The target is a magnesium transporter from Pseudomonadota.

Target sequence: MSVVAAYLYQSGIRVRPVAIDERIDCPEDKSQFVWIGLVDPTLDELKTLEQNYSLHPLAVADAAKGDQLPKLDVFGNQLFVVAKTAWLEEGNIRYGETAIFLGHSHIISVRRASGRGHAALREQLEASSILLGHGVDYVLHAILDFIVDGYLPLGETLEDEVLEV

Starting binder sequence: NIIIASKFLKPVIELHKILEKLAKYKGFYFGSFNKKIYKLYEILYDYFEENEDDEDDEEKEEAISLIKKLLKKLS

The two are predicted to dock like this:
């Protein structure tokens, strides 16, 4: 299953799961947002999300293809971020890619070749409805912070020269 | 390992650029990102400097020079 998490939030509190083929119309006051996480989604899944959240076709194509250069694209009132990720797994450095669609009331992450899931991050954010009530911008900030945190142990491993090629 | 360290530096630089653009576009306050990125650059600088036995390694020297500029920018 490519969808690893998909939830509707109200005022920073998780309300219910959502399906990717379900269109969610959030109020303009930003009291609600949808946070969807995908791992290695199909083009059809991404096209469904494109329709339901008005994602830009070029960003969808990039997310579907993968292996993109890191970037920030602005598509009207939406953002598309691609970041390379890294982590340690059993003494080996592993690399992945995270693409993020950010809109007024949705944030959708697409992870490829990924071993660092967002389940613990989601649990941490859900522990504070006040902070999570700041909406999709706070979640974007948290995901990017999580990506940076993945690099820090690699740096420490370089100091110890324990890395395997 | 210079090859691994070099592959590591580029993604960190690109992540740093993304964070800078987001700060300008969204008004993100990202002071904690600057500290983490600074630490990563410091670690990479120290690694390349400690492994400078090969003075003919132009790629290594370019990485050291670039990291110095990036560290100064974050100071």
């Amino acid at each position: 299953m490519s969808v690893v998490a998909a939830y509707l939030y109200q005022s920073g509190i998780r309300v219910r799961p959502v399906a990717i083929d379900e269109r969610i119309d959030c109020p303009e006051d930003k009291s609600q947002f949808v946070w969807i996480g995908l791992v290695d989604p199909t083009l059809d899944e991404l096209k469904t999300l494109e329709q339901n959240y008005s994602l830009h076709p070029l960003a969808v194509a990039d997310a579907a293809k993968g292996d993109q250069l890191p970037k920030l694209d602005v598509f009207g009132n939406q953002l598309f971020v691609v970041a390379k990720t890294a982590w340690l797994e059993e003494g080996n450095i592993r690399y992945g890619e995270t693409a993020i669609f950010l809109g007024h009331s949705h944030i959708i992450s697409v992870r490829r070749a990924s071993g660092r899931g967002h389940a613990a991050l989601r649990e941490q954010l859900e522990a504070s409805s006040i902070l999570l009530g700041h909406g999709v911008d706070y979640v974007l900030h948290a995901i990017l912070d999580f990506i940076v945190d993945g690099y820090l142990p690699l740096g420490e491993t370089l100091e110890d020269e324990v890395l395997e090629v | 390992n210079i090859i691994i360290a070099s592959k590591f530096l580029k993604p960190v630089i690109e992540l740093h650029k993304i964070l800078e653009k987001l700060a300008k576009y969204k008004g993100f306050y990202f002071g904690s990102f600057n500290k983490k990125i600074y630490k990563l650059y410091e670690i990479l600088y120290d690694y390349f400097e400690e492994n400078e036995d090969d003075e003919d390694d132009e790629e290594k020297e370019e990485a050291i020079s670039l990291i110095k500029k990036l560290l100064k920018k974050l100071s």

All structures and effects on binding described here are computed predictions, not measurements.

## Step 1: A5N and V12L

Both substitutions lie in the binder's first helix, where Ala5 has no stable target contact and Val12 rests against target Tyr151. Their predicted affinity trails that of the baseline, the best design so far, which here is the starting binder. Asn5 only grazes target Tyr95, and Leu12 keeps the same partner. The longer side chain may fit less well, though the contacts show no clear cause.

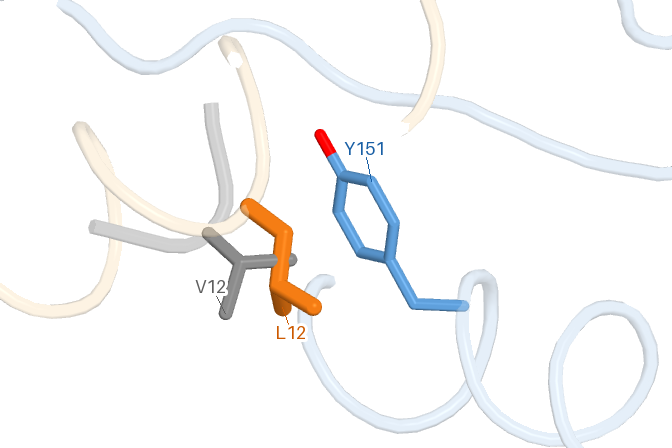
V12L beside target Tyr151, with the old side chain gray, the new one orange and target residues blue. These views use one predicted model apiece and draw its polar contacts as dashes; only those that persist from model to model count as bonds in the text.

## Step 2: F8V and L22D

In the first helix, Phe8 covers target Tyr151, Leu154, Gly155 and Leu158, while Leu22 meets target Leu72 and Leu140. After these substitutions, the binder shows a large predicted loss in affinity, and no reliable bound arrangement emerges. Valine probably cannot span the ring's patch, and aspartate brings a charge between leucines; either could be responsible.

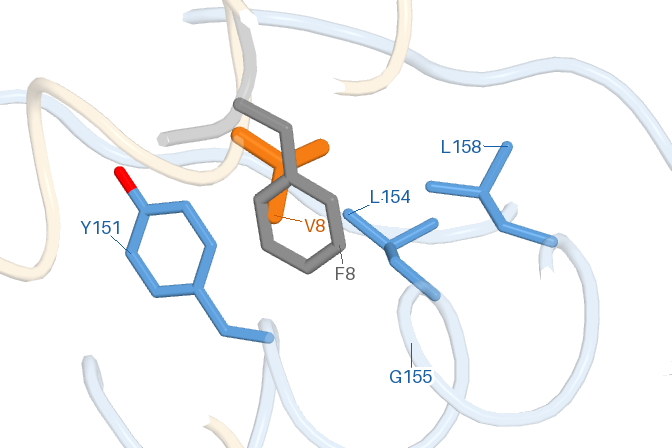
F8V with target Tyr151, Leu154, Gly155 and Leu158.

## Step 3: I18A and K39R

Ile18, in the first helix, sits against target Pro70, Lys71 and Val81. Lys39, in the second, touches target Leu152 and forms a salt bridge with Glu156. The predicted effect on binding is strongly unfavorable. Ala18 merely brushes target Leu72, while Arg39 retains Leu152 and moves its bridge to target Glu159. Lost nonpolar contact at position 18 is the likelier cause.

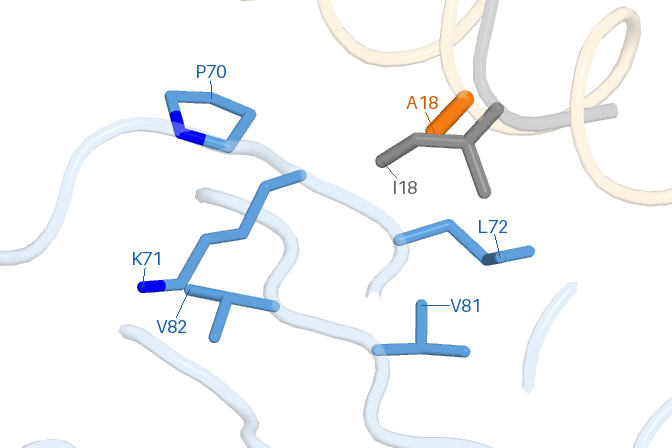
I18A with target Pro70, Lys71, Leu72, Val81 and Val82.

## Step 4: A5Y and Y47K

Ala5 has no steady partner, and Tyr47, in the second helix, lies against target Leu158. Put simply, the substituted binder is expected to stick about as tightly as before, so the baseline stands. Tyr5 finds no partner either. Lys47 forms a salt bridge with target Glu159, which may offset the loss of the ring's contact.

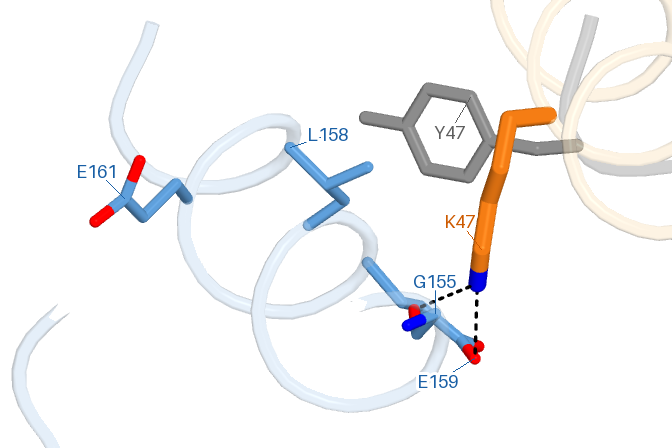
Y47K with target Gly155, Leu158, Glu159 and Glu161.

## Step 5: I18F and K36G

Ile18 contacts target Pro70, Lys71 and Val81. Lys36, in the second helix, bridges target Asp145 and Asp149 while lying across Val148 and Leu152. The pair's predicted affinity falls far below the baseline's, and the binder cannot be placed with confidence. Glycine forfeits the lysine's charge and nonpolar stem and tends to destabilize helices, but the bulkier Phe18 could also be at fault.

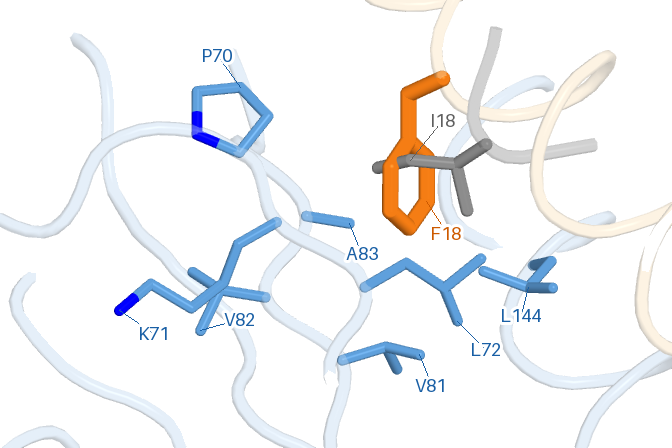
I18F with nearby target residues, including Pro70, Lys71, Val81 and Ala83.

## Step 6: N1V and I18F

Asn1, at the binder's tip, has no lasting target contact, whereas Ile18 has its site on target Pro70, Lys71 and Val81. The substitutions bring a large loss in predicted affinity. Val1 remains unengaged, and Phe18 touches target Lys71, Val81 and Ala83. Binder Pro11 and Val12 leave target Tyr151, and binder Glu14 leaves target Pro70, suggesting that the ring displaces the first helix.

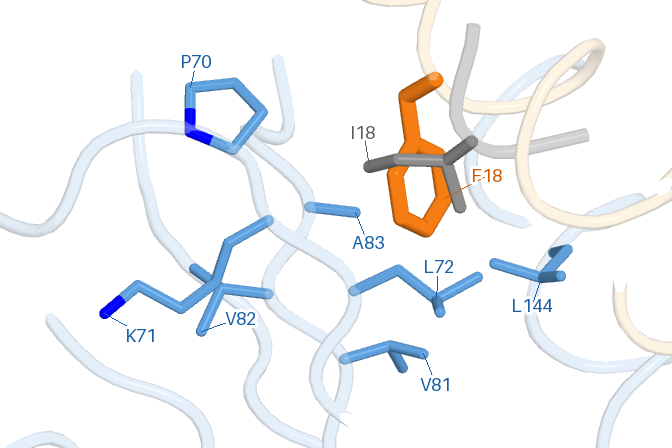
I18F among target residues including Pro70, Val81, Ala83 and Leu144.

## Step 7: K21M and K36R

Lys21, in the first helix, leans on target Leu72, and Lys36 pairs with target Asp145 and Asp149 over Val148 and Leu152. The computed effect on binding is unfavorable. Both new residues keep their predecessors' partners, so the contacts do not explain the decline.

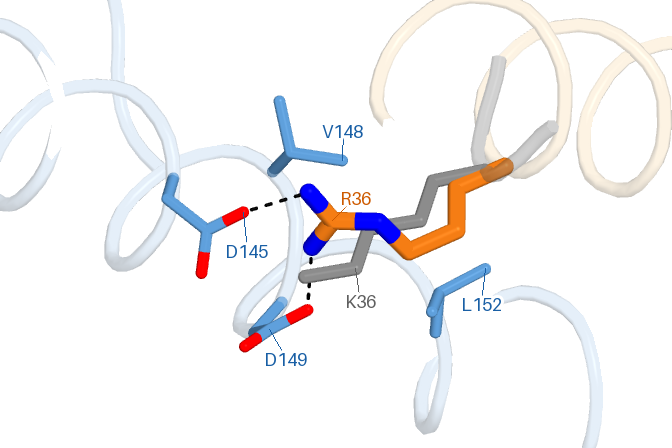
K36R with target Asp145, Val148, Asp149 and Leu152.

## Step 8: F28M and F33L

Phe28, in the loop after the first helix, touches target Asp137, Leu140 and His141. Phe33, in the second helix, meets target His141, Leu144, Asp145 and Val148. The substituted binder is predicted to hold the target more tightly and becomes the baseline. Met28 keeps the same partners, and Leu33 keeps all but His141. Aliphatic side chains may settle against this target helix more easily than rigid rings, although their separate contributions are unknown.

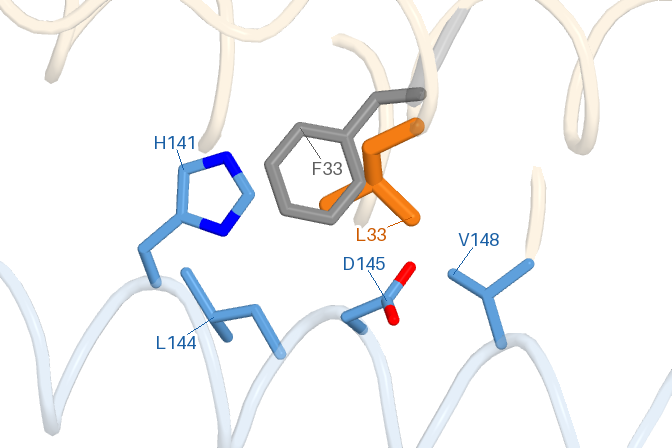
F33L with target His141, Leu144, Asp145 and Val148.

## Step 9: L15V and L40R

Leu15, in the first helix, touches target Val148, and Leu40, in the second, touches target Tyr151 and Leu152. With these substitutions, predicted affinity trails the baseline's by a wide margin, and no dependable complex is obtained. Valine shortens one side chain and arginine puts a charge on another, probably disrupting the nonpolar center of the interface.

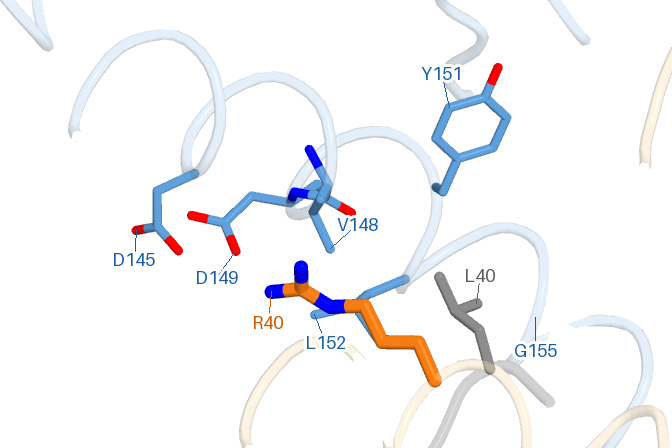
L40R, with the variant laid onto the earlier design's pose, near target residues including Val148, Tyr151 and Leu152.

## Step 10: L19F and I43M

Leu19, in the first helix, contacts target Leu144, and Ile43, in the second, contacts target Gly155 and Glu159. After both substitutions, the binder shows a predicted gain in affinity, and the pair is carried forward. Phe19 extends to target Val148 and Met43 to target Glu156. Binder Leu15 also gains target Ile147 and Tyr151, although binder Met28 and Ile37 lose contacts. Fuller coverage of the target helix plausibly accounts for the joint benefit.

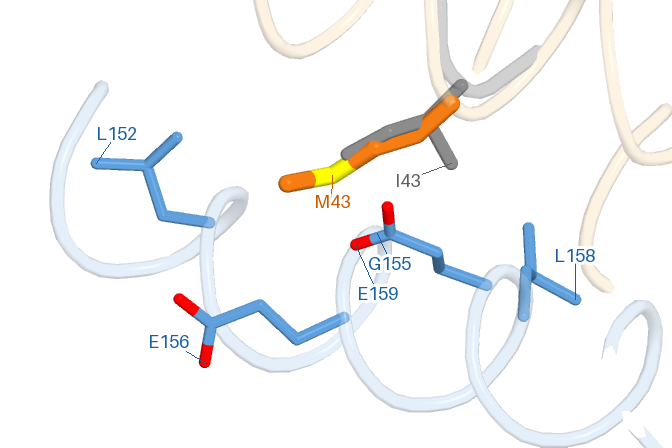
I43M with target Leu152, Gly155, Glu156, Leu158 and Glu159.

## Step 11: E14M and K36R

Glu14, in the first helix, rests on target Pro70, while Lys36 spans target Asp145, Val148, Asp149 and Leu152. The prediction for binding is strongly unfavorable. Met14 stays on Pro70, and Arg36 keeps its salt bridges but loses Val148. Together with step 7, this hints that lysine fits better than arginine, though removing the charge at position 14 may also matter.

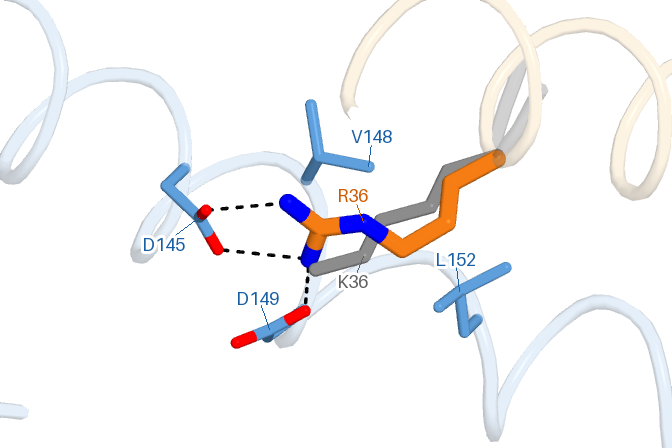
K36R beside target Asp145, Val148, Asp149 and Leu152.

## Step 12: F19D and L33M

Phe19 covers target Leu144 and Val148, and Leu33 now touches target His141, Asp145 and Val148. These substitutions are expected to make the binder stick far less tightly. Met33 meets target Leu144, Asp145 and Val148, but Asp19 has no stable partner, and binder Met28 loses target Leu140 and His141. A carboxylate is probably ill suited to this nonpolar patch.

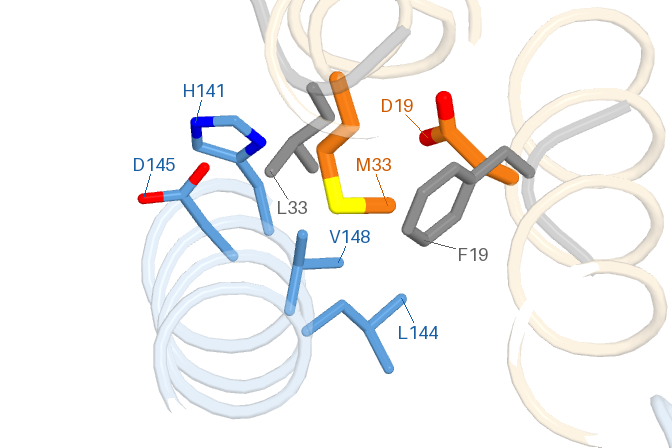
L33M and F19D with target His141, Leu144, Asp145 and Val148.

## Step 13: Y47R and E50K

In the second helix, Tyr47 now touches target Leu158 and Val162, and Glu50 touches Val162. The pair's predicted affinity roughly equals that of the baseline, which is retained. Arg47 forms a salt bridge with target Glu161, while Lys50 has no steady contact. As in step 4, this edge of the interface seems to accept an ion pair in place of nonpolar contact.

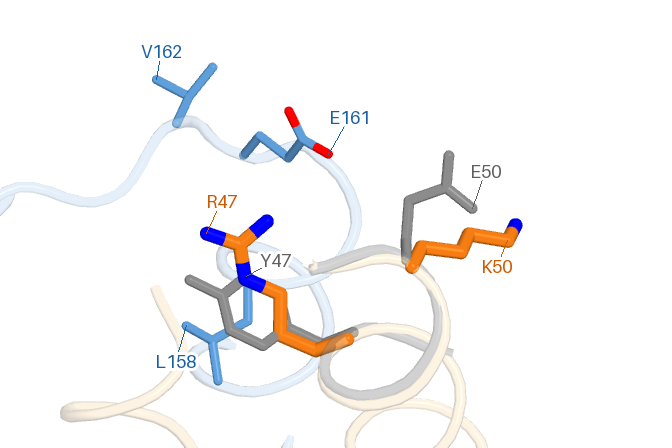
Y47R and E50K with target Leu158, Glu161 and Val162.

## Step 14: E14H and I18R

Glu14 adjoins target Pro70, and Ile18 contacts target Lys71 and Val81. After these substitutions, predicted affinity drops sharply, with no convincing placement of the binder. Arginine would bring a long, positive side chain into a largely nonpolar site beside Lys71. Smaller, aromatic and charged replacements all accompany large losses, suggesting a close fit for isoleucine, although none is tested alone.

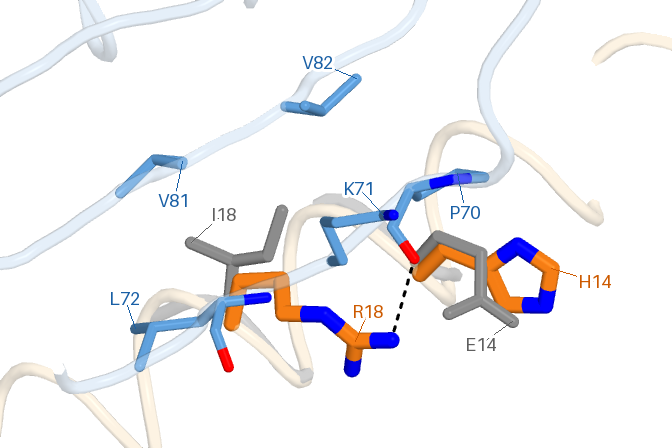
I18R and E14H with target Pro70, Lys71, Leu72, Val81 and Val82.

## Step 15: F19W and Y47F

Phe19 lies on target Leu144 and Val148, and Tyr47 on target Leu158 and Val162. The modelled effect on binding is strongly unfavorable. Phe47 keeps its partners, but Trp19 trades its own for target His141, and binder Leu15 loses target Ile147 and Tyr151. The indole is probably too large for a site that accommodates leucine or phenylalanine.

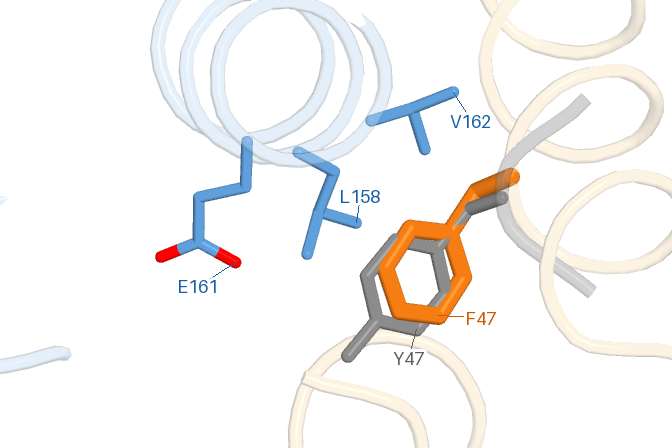
Y47F with target Leu158, Glu161 and Val162.

## Step 16: V12F

Val12 sits against target Tyr151. V12F is predicted to loosen the binder's hold. The ring adds target Val148, but binder Pro11 and Leu15 lose Tyr151, and binder Leu33 loses target His141. Extra bulk seems to push neighboring residues off the target, consistent with the decline that accompanies leucine in step 1.

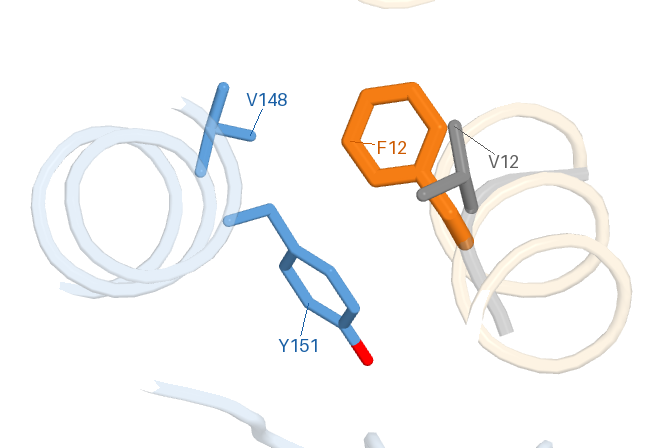
V12F with target Val148 and Tyr151.

## Step 17: Y25F

Tyr25, late in the first helix, now touches target Leu72 and Val74. The predicted affinity conferred by Y25F about matches the baseline's, and tyrosine stays. Phe25 keeps only Val74, suggesting that the hydroxyl and the Leu72 contact contribute little.

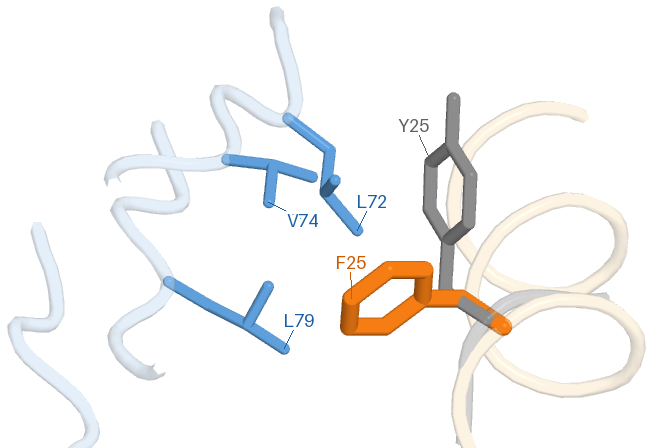
Y25F with target Leu72, Val74 and Leu79.

## Step 18: P11A

Pro11, within the first helix, contacts target Lys84 and Tyr151. After P11A, the binder shows a predicted gain in affinity, and the substitution is kept. Ala11 retains Tyr151, while binder Ile18 exchanges target Lys71 for Ala83. Alanine restores the backbone hydrogen-bond donor that proline lacks, which may let the helix seat better.

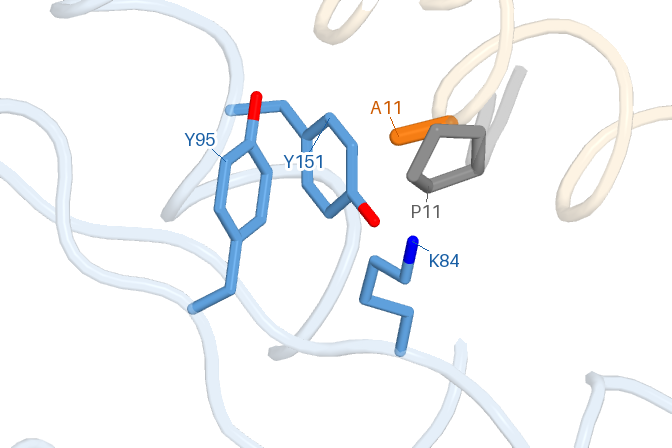
P11A with target Lys84, Tyr95 and Tyr151.

## What the predictions favor

The best design combines P11A, L19F, F28M, F33L and I43M. Its interface is confidently modelled, and its predicted binding far exceeds the starting binder's.

Final binder sequence: NIIIASKFLKAVIELHKIFEKLAKYKGMYFGSLNKKIYKLYEMLYDYFEENEDDEDDEEKEEAISLIKKLLKKLS

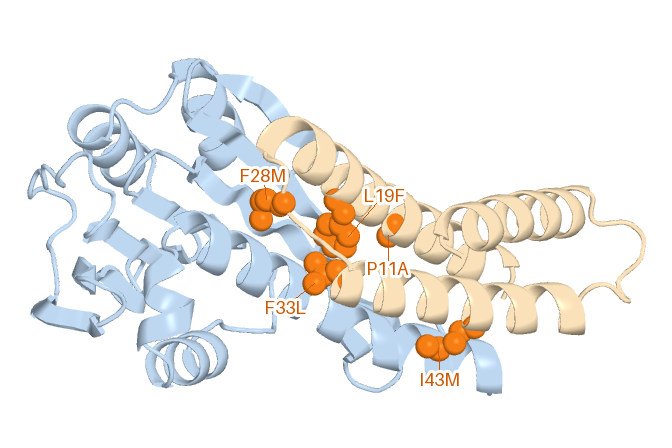
The whole final complex, with the target pale blue, the binder pale orange and side chains that differ from the start shown as orange spheres.

The predictions favor closely fitted nonpolar side chains along the target helix from Leu140 to Leu158. Binder Phe8, Leu15, Phe19 and Leu40 cover its hydrophobic face, with small Ala11 and Val12 against target Tyr151. Binder Ile18 and Leu22 reach the neighboring target strands at Val81 and Leu72. Aliphatic Met28, Leu33 and Met43 line the flanks, though their support comes from paired substitutions.

Charge is best placed beside this core. Binder Lys36 bridges target Asp145 and Asp149, binder Lys26 pairs with target Asp137, and binder Glu14 pairs with target Lys84 in the final model. Binder positions 5, 47 and 50 appear tolerant, and position 25 accepts either tyrosine or phenylalanine.

The predictions argue against proline at binder position 11 and extra bulk at 12. With less certainty, because the substitutions come in pairs, they also disfavor shortening residues 8, 15 or 18, oversized rings at 18 or 19, charges at 18, 19, 22 or 40, and replacing Glu14 or Lys36.